The target was the universal stress protein from Corallincola.

Target sequence: MGELSVIYKHILVAIDLGVDSAKVALRGAALARAYGAKLSFVMVEPGIGDSSLEEIELGLDLSARIQPKRQQMMAEFISDNVDYPVTGQWLMSGEMNRQVNKVITATEADLLVAGKHMDHRWFTQHTGQSLAGHVISDLLLVTLETS

Starting minibinder: MTPEELYEEALRIAREELGDELSRLTIDPFRDEDGEIYALMLRYPKEGGEKVFGFSVVEETVPSKLRNFIAQLRQ

Here is the predicted structure of the unmutated complex.
């Protein structure tokens, strides 16, 4: 009996609730269905102290105002777009690579699905390049249109 | 507060908010290699499945994320 290829058992999808998040989510869900895998979602938001002093002085404490909305928006996004059982949805705070890897460890996910923008290098360098060099699972980058 | 104290605080808040309904909510801690809690997973049974939500243990966000989850259960 030869060595068997690993069949994906738990797929984690990274989303940011941007205009292209549905494409990434649907690709992750389609793969989960094809493999009979579990499906989970992660979104990473800025950590405590990411607001500038200017934002704080203007009464724009984003962490206090954004987090309840983000929690609800994530739940609604998944409910509206994904017709496949969701094993977990994770809203993490902090640095993208570190937090995504923590969720990969927590879920034992063996594939991460994330979006990749082709034309905006400073965005793709922060998202695609950062993930590709640091994630601890297999990675699938879904090509997104340039906005 | 420490991550352990925040987990205990989440348990206390759930007891206060849910009372007799608490037994249906589970709050599971997730720990790094040093044994320190970095996230909590909330689970509550719903129609043919369960409502699930995991989040980072950050002091300012634990009470609000838990209360928002509980509020969503009542919709």
């Amino acid at each position: 009996m030869g060595e068997l290829s690993v069949i994906y058992k738990h797929i984690l999808v990274a989303i940011d609730l941007g205009v292209d998040s549905a494409k990434v989510a649907l690709r992750g869900a389609a793969l989960a269905r094809a493999y009979g895998a579990k499906l989970s979602f992660v979104m990473v938001e800025p950590g405590i102290g990411d607001s500038s002093l200017e934002e704080i002085e203007l009464g724009l404490d984003l962490s206090a105002r954004i987090q309840p909305k983000r929690q609800q928006m994530m739940a609604e996004f998944i409910s509206d777009n994904v017709d496949y059982p969701v094993t977990g949805q994770w809203l993490m705070s902090g640095e993208m690579n570190r937090q995504v890897n923590k969720v990969i460890t927590a879920t034992e996910a063996d594939l991460l699905v994330a979006g990749k923008h082709m034309d905006h290098r400073w965005f793709t360098q922060h998202t695609g390049q950062s993930l590709a060099g640091h994630v601890i699972s297999d990675l699938l980058l879904v090509t997104l249109e340039t906005s | 507060m420490t991550p352990e104290e925040l987990y205990e605080e989440a348990l206390r808040i759930a007891r206060e908010e849910l009372g007799d309904e608490l037994s249906r909510l589970t709050i599971d801690p997730f720990r790094d290699e040093d044994g320190e809690i970095y996230a909590l997973m909330l689970r509550y049974p719903k129609e043919g499945g369960e409502k699930v939500f995991g989040f980072s243990v950050v002091e300012e966000t634990v009470p609000s994320k838990l209360r928002n989850f509980i509020a969503q259960l009542r919709q």

All structures and outcomes here were computed rather than measured, so every effect on binding is a prediction.

## Step 1: Positions 38, 58 and 65

We began with p.Tyr38Phe/p.Val58Asp/p.Lys65Gln in the binder. Tyr38 lay against target Met92 and Lys102, hydrogen-bonding to the latter's backbone. Val58 grazed target Ser93, and Lys65 formed a salt bridge with target Glu45.

The combination was predicted to be beneficial and became the current lead. Phe38 kept its packing without the hydroxyl, Asp58 grazed target Ile48, and Gln65 traded the salt bridge for hydrogen bonds to target Gln71 and the Gln67 backbone. An amide may suit that target helix, though we could not credit any single substitution.

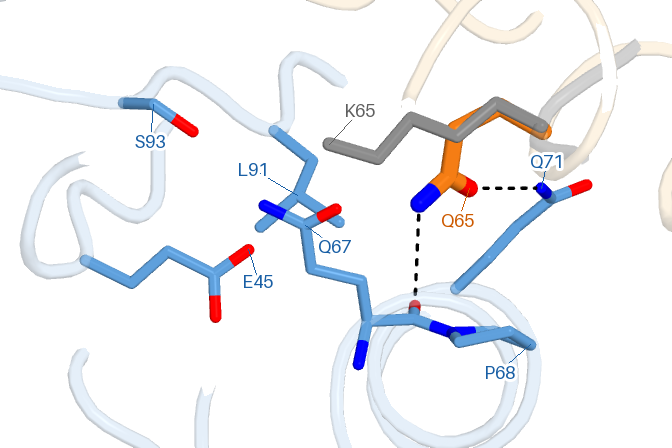
Binder p.Lys65Gln near target Glu45, Gln67 and Gln71, with the old side chain gray, the new one orange and target residues blue. Throughout, dashed lines are the polar contacts of just the one model drawn; only those that persist from model to model count as bonds in the text.

## Step 2: Positions 32, 60 and 65

Next came p.Asp32Leu/p.Glu60Val/p.Gln65His. Asp32 skimmed target Lys102, Glu60 rested on target Ile48, and Gln65 made the bonds we just met.

These changes were predicted to be strongly deleterious. Leu32 met target Lys102, Val60 contacted target Ser63 and Ala64, and His65 still bonded to both target glutamines, but without the backbone-mediated bonds. Losing those may have mattered.

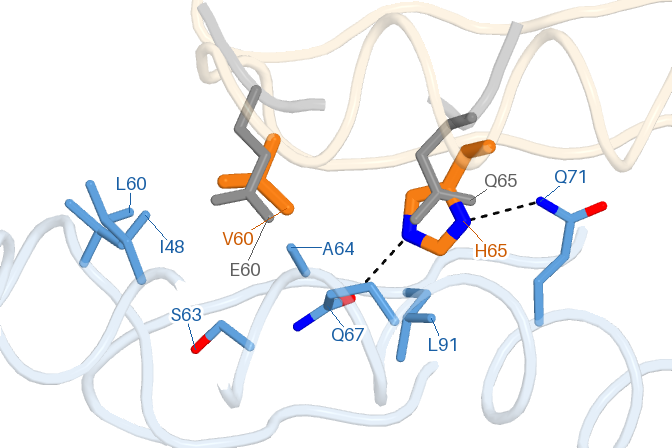
Binder p.Glu60Val/p.Gln65His near target Ser63, Ala64, Gln67 and Gln71.

## Step 3: Position 66

With p.Leu66Val, we altered a residue in the binder's second helix that had no lasting target contact.

The effect was predicted to be deleterious. Valine also stayed clear of the target, but neighboring Gln65 lost its backbone-mediated bonds and Glu60 left target Ile48. Perhaps the shorter, beta-branched side chain supported the helix less well.

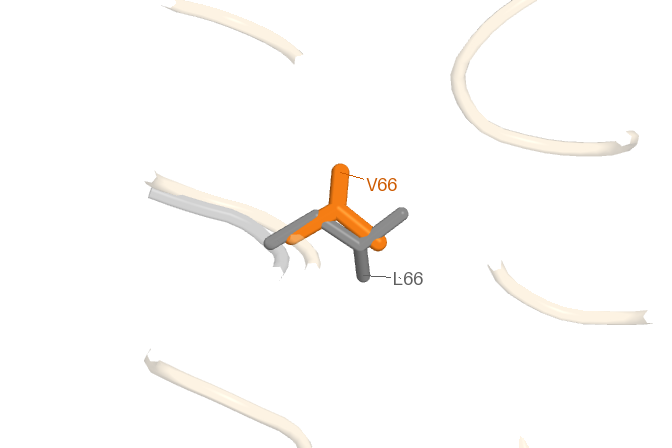
Binder p.Leu66Val, with no target residue close enough to draw.

## Step 4: Positions 38, 55 and 69

Three aromatic rings went in p.Phe38Glu/p.Phe55Leu/p.Phe69Thr. Phe38 had covered target Met92 and Lys102, Phe55 had brushed target Leu91 and Met92, and the Phe69 backbone had bonded to target Gln71.

Against the current lead, this was predicted to be deleterious. Glu38 gained a salt bridge with target Lys102 but left Met92. Leu55 reached target Gln71, which Thr69 only grazed. The charge pair possibly failed to repay the lost hydrophobic packing.

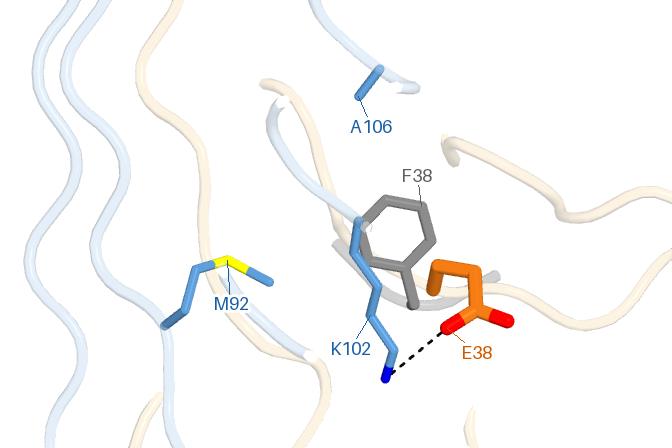
Binder p.Phe38Glu beside target Met92, Lys102 and Ala106.

## Step 5: Position 30

On the binder's first strand, p.Phe30Leu replaced a ring that touched target Trp90 and Ala106.

This substitution was predicted to be beneficial, and it was carried forward. Leu30 kept only the tryptophan contact, while binder Val52 gained backbone pairing with target Thr87 and Gln89, and binder Lys51 bonded to the target's Val86 backbone. A smaller hydrophobe may have let the two proteins' strands settle together.

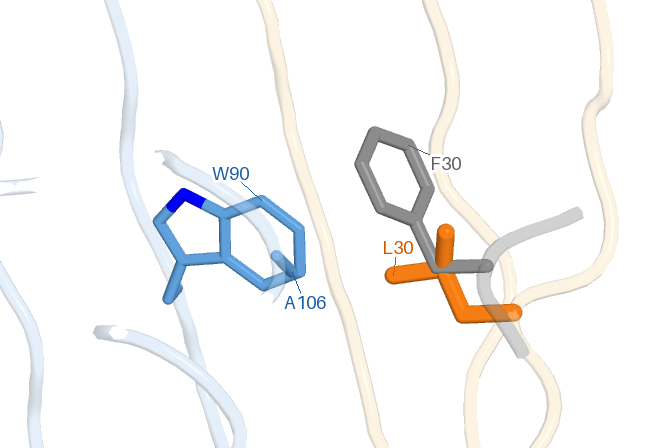
Binder p.Phe30Leu beside target Trp90 and Ala106.

## Step 6: Tryptophan at position 51

Then p.Lys51Trp replaced the lysine that had just reached target Val86.

The exchange was predicted to be neutral, so the current lead stood. Trp51 lost the hydrogen bond and merely skirted target Thr87 and Gln89, suggesting that this bond contributed little.

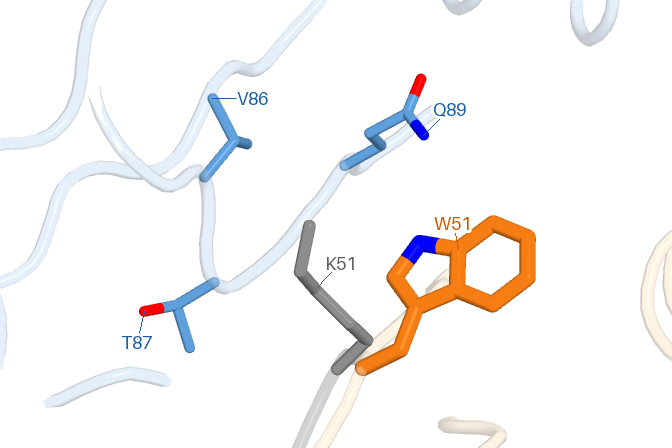
Binder p.Lys51Trp near target Val86, Thr87 and Gln89.

## Step 7: Positions 38, 39 and 50

We moved on to p.Phe38Asp/p.Ala39Asp/p.Glu50Leu. Phe38 sat against target Met92 and Lys102, while Ala39 and Glu50 made glancing contact with target Met92 and Thr87, respectively.

The set was predicted to be severely deleterious. No reliable bound arrangement emerged, leaving us no contacts to inspect. Placing adjacent carboxylates by a nonpolar methionine was one plausible cause.

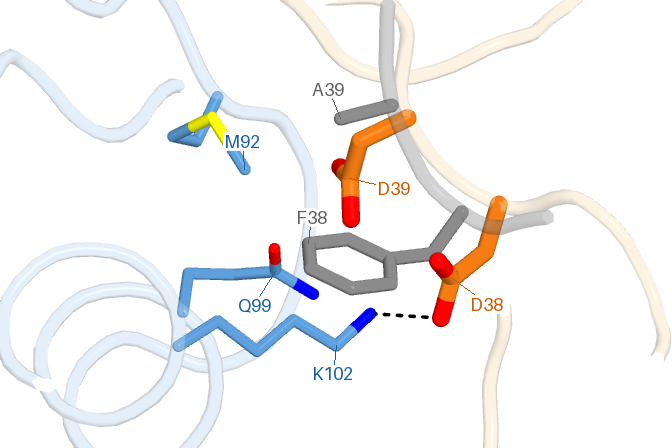
Binder p.Phe38Asp/p.Ala39Asp with target Met92, Gln99 and Lys102.

## Step 8: Position 56

On the binder's third strand came p.Ser56His. The serine paired with the backbone of target Leu91, nestled against Met92 and Ser93, and hydrogen-bonded to the Ser93 backbone.

Histidine here was predicted to be deleterious. It preserved the pairing and packing but lost the bond to target Ser93, which a short hydroxyl was probably better placed to make.

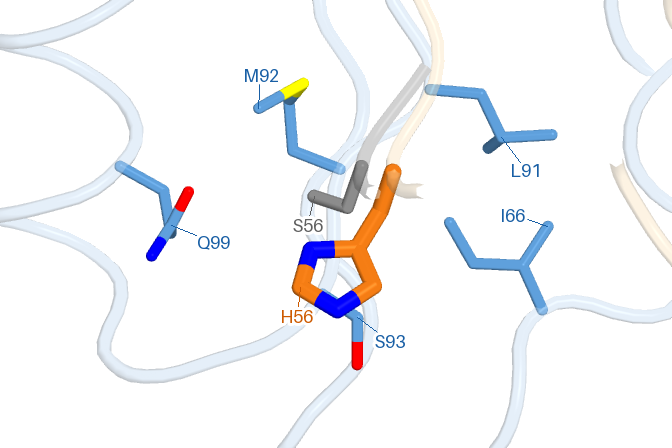
Binder p.Ser56His beside target Leu91, Met92 and Ser93.

## Step 9: Glutamate at position 51

A charge reversal, p.Lys51Glu, took us back to the lysine bonded to target Val86.

Reversing the charge was predicted to be neutral, and the substitution was not kept. Glu51 only brushed target Thr87 and Gln89, while binder Asn68 gained a bond to target Gln71. Charge seemed unimportant at this position.

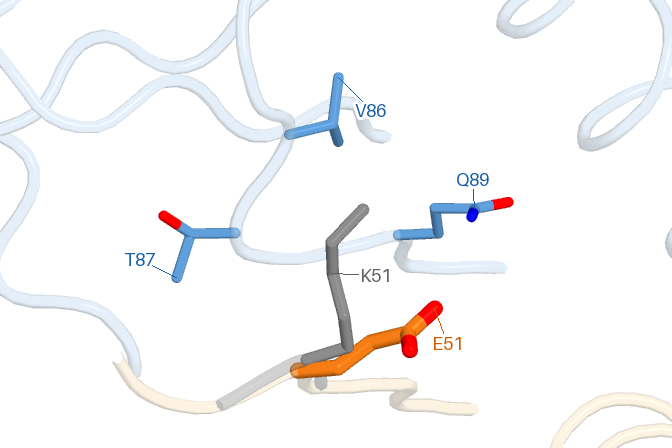
Binder p.Lys51Glu near target Val86, Thr87 and Gln89.

## Step 10: Positions 21 and 22

The pair p.Glu21Asp/p.Leu22Tyr fell in a binder loop, where neither residue steadily touched the target.

Together they were predicted to be beneficial, and both joined the current lead. Neither new residue engaged the target, and binder Lys51 lost its bond to target Val86. The contacts did not explain this gain.

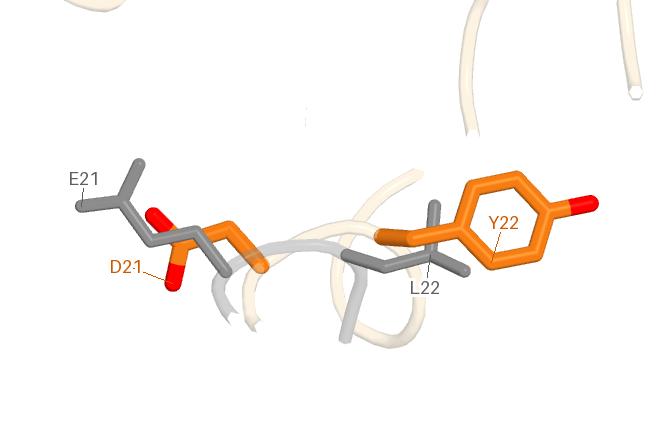
Binder p.Glu21Asp/p.Leu22Tyr, with no target residue near enough to show.

## Step 11: Positions 51 and 69

Now we had p.Lys51Leu/p.Phe69Gly. By this point Lys51 only grazed target Thr87, while the Phe69 backbone still bonded to target Gln71.

The result was predicted to be strongly deleterious. Leu51 skimmed target Val86 and Thr87, Gly69 disengaged, binder Gln65 lost its bonds to target Gln71, and binder Phe53 left target Leu91. Since position 51 had tolerated change, the likelier cause was glycine, which removes bulk and tends to loosen helices.

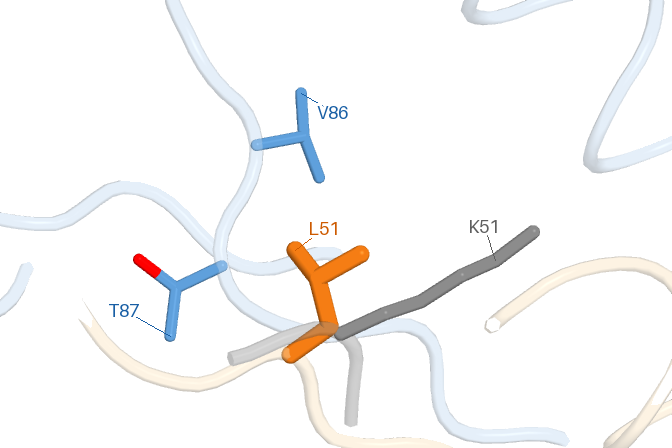
Binder p.Lys51Leu near target Val86 and Thr87.

## Step 12: Position 54

With p.Gly54Ala, a methyl group was added where the binder's third strand paired with target Gln89 and Leu91.

That addition was predicted to be highly deleterious. Ala54 kept its backbone bonds and touched target Trp90, but binder Val52 lost its pairing with target Thr87. The methyl may have crowded the tryptophan and displaced the strand.

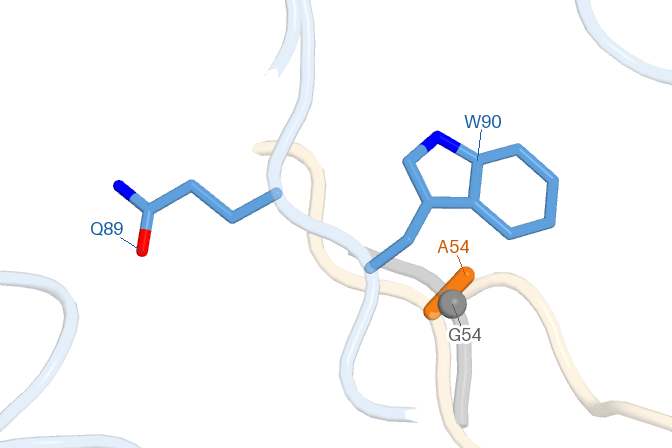
Binder p.Gly54Ala beside target Gln89 and Trp90.

## Step 13: Positions 56 and 60

Next was p.Ser56Asp/p.Glu60Arg. Ser56 held target Leu91 through Ser93, whereas Glu60 lightly touched the target loop from Leu62 to Ala64.

This pair was predicted to be strongly deleterious. Arg60 formed a salt bridge with target Asp61, but Asp56 retained only its contact with target Met92. Ionized aspartate cannot donate a side-chain hydrogen bond as serine can, which may have undone this end of the pairing.

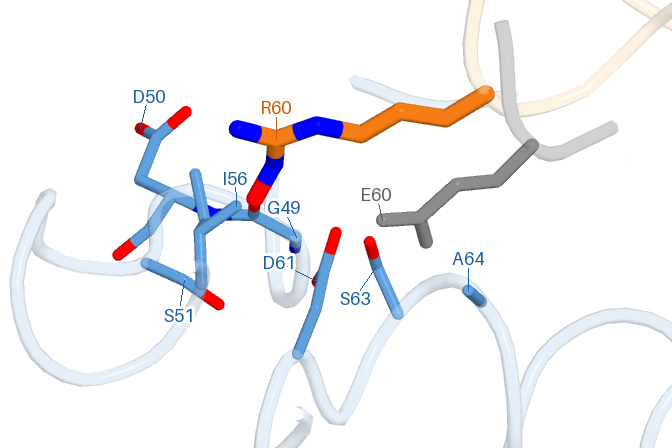
Binder p.Glu60Arg near target Asp61, Ser63 and Ala64.

## Step 14: Position 52

The substitution p.Val52Phe enlarged a residue that paired with target Thr87 and Gln89 and leaned on Thr87 and Trp90.

Its effect was predicted to be neutral, and valine stayed. Phe52 gave up those backbone bonds and lay against target Gly88 and Trp90, while binder Leu30 reached target Ala106. New packing may have offset the lost pairing.

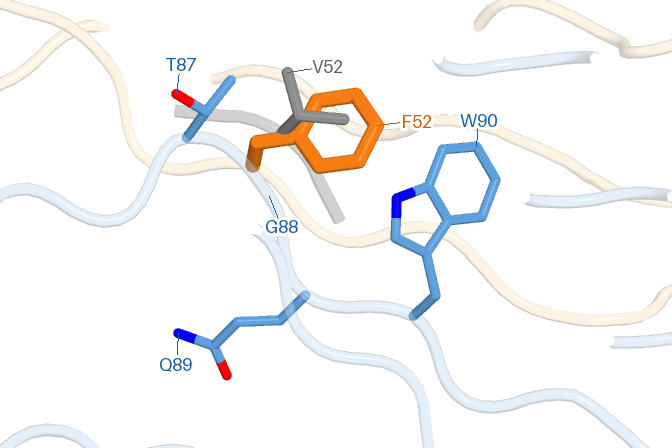
Binder p.Val52Phe along target Thr87, Gly88, Gln89 and Trp90.

## Step 15: Positions 41 and 55

Then came p.Met41Glu/p.Phe55Tyr. Met41, on the binder's second strand, rested against target Trp90, and Phe55 brushed target Leu91 and Met92.

Jointly, they were predicted to be severely deleterious. Both replacements kept those contacts, but binder Gln65 and Phe69 lost hydrogen bonding to target Gln71, partly in the case of Gln65. A carboxylate against tryptophan was plausibly costly, although the added hydroxyl could also have contributed.

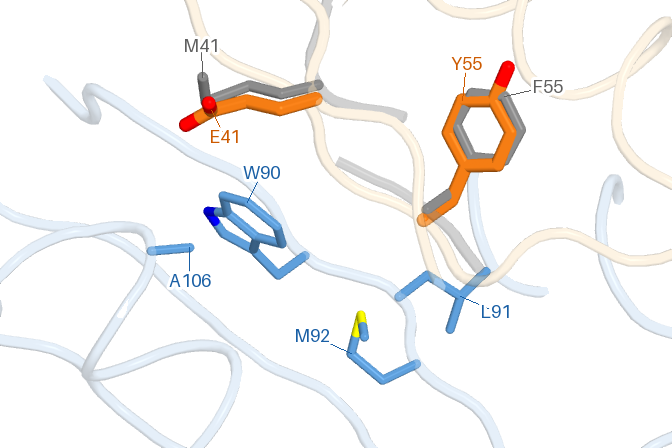
Binder p.Met41Glu/p.Phe55Tyr near target Trp90, Leu91 and Met92.

## Step 16: Positions 39 and 41

In p.Ala39Val/p.Met41Leu, both positions stayed nonpolar. Ala39 had grazed target Met92, and Met41 had lain against target Trp90.

The change was predicted to be strongly deleterious, and no dependable complex emerged. Branched side chains may have fitted poorly, but we had no contacts to confirm that.

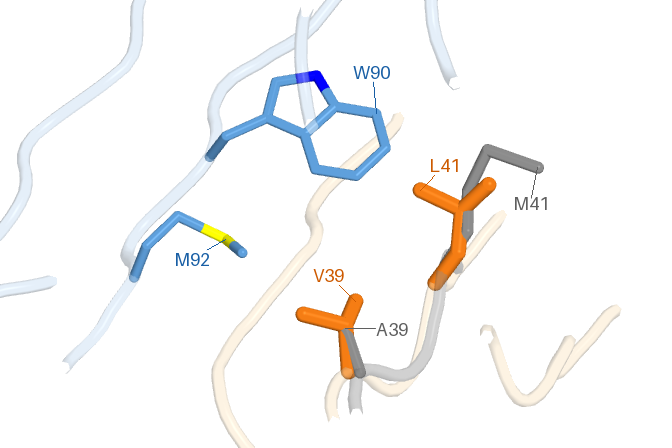
Binder p.Ala39Val/p.Met41Leu with target Trp90 and Met92.

## What the predictions favored

The best design carried p.Glu21Asp/p.Leu22Tyr/p.Phe30Leu/p.Tyr38Phe/p.Val58Asp/p.Lys65Gln. It was predicted to be far better than the start, with a confidently modeled interface.

Final sequence: MTPEELYEEALRIAREELGDDYSRLTIDPLRDEDGEIFALMLRYPKEGGEKVFGFSVDEETVPSQLRNFIAQLRQ

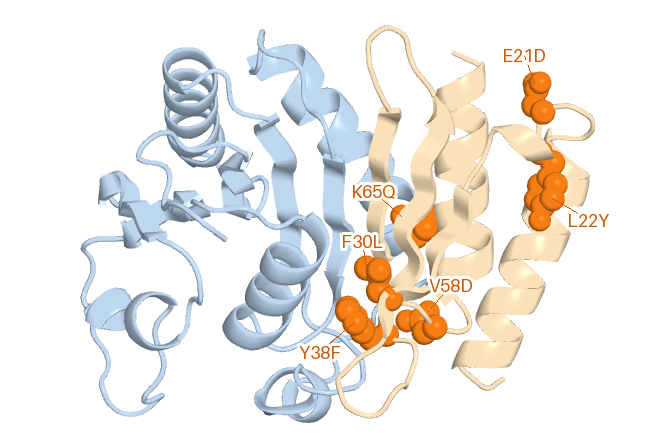
The final complex, with the target pale blue, the binder pale orange and side chains that differ from the start as orange spheres.

So what did this target want? The predictions favored a binder strand paired along target Thr87 to Leu91, with glycine at binder position 54 and a small hydrogen-bonding serine at 56. They favored nonpolar cover for target Trp90 and Met92, supplied by binder Leu30, Met41 and Phe38. Facing target Gln67 and Gln71, they favored a binder helix bearing Gln65, with Leu66 and Phe69 intact.

Binder positions 51 and 52 tolerated some variety. Extra bulk at 54 or 56 and valine at 66 were disfavored. So were combinations that put acids at 38, 39, 41 or 56, branched residues at 39 and 41, or glycine at 69, even when a new salt bridge came with them.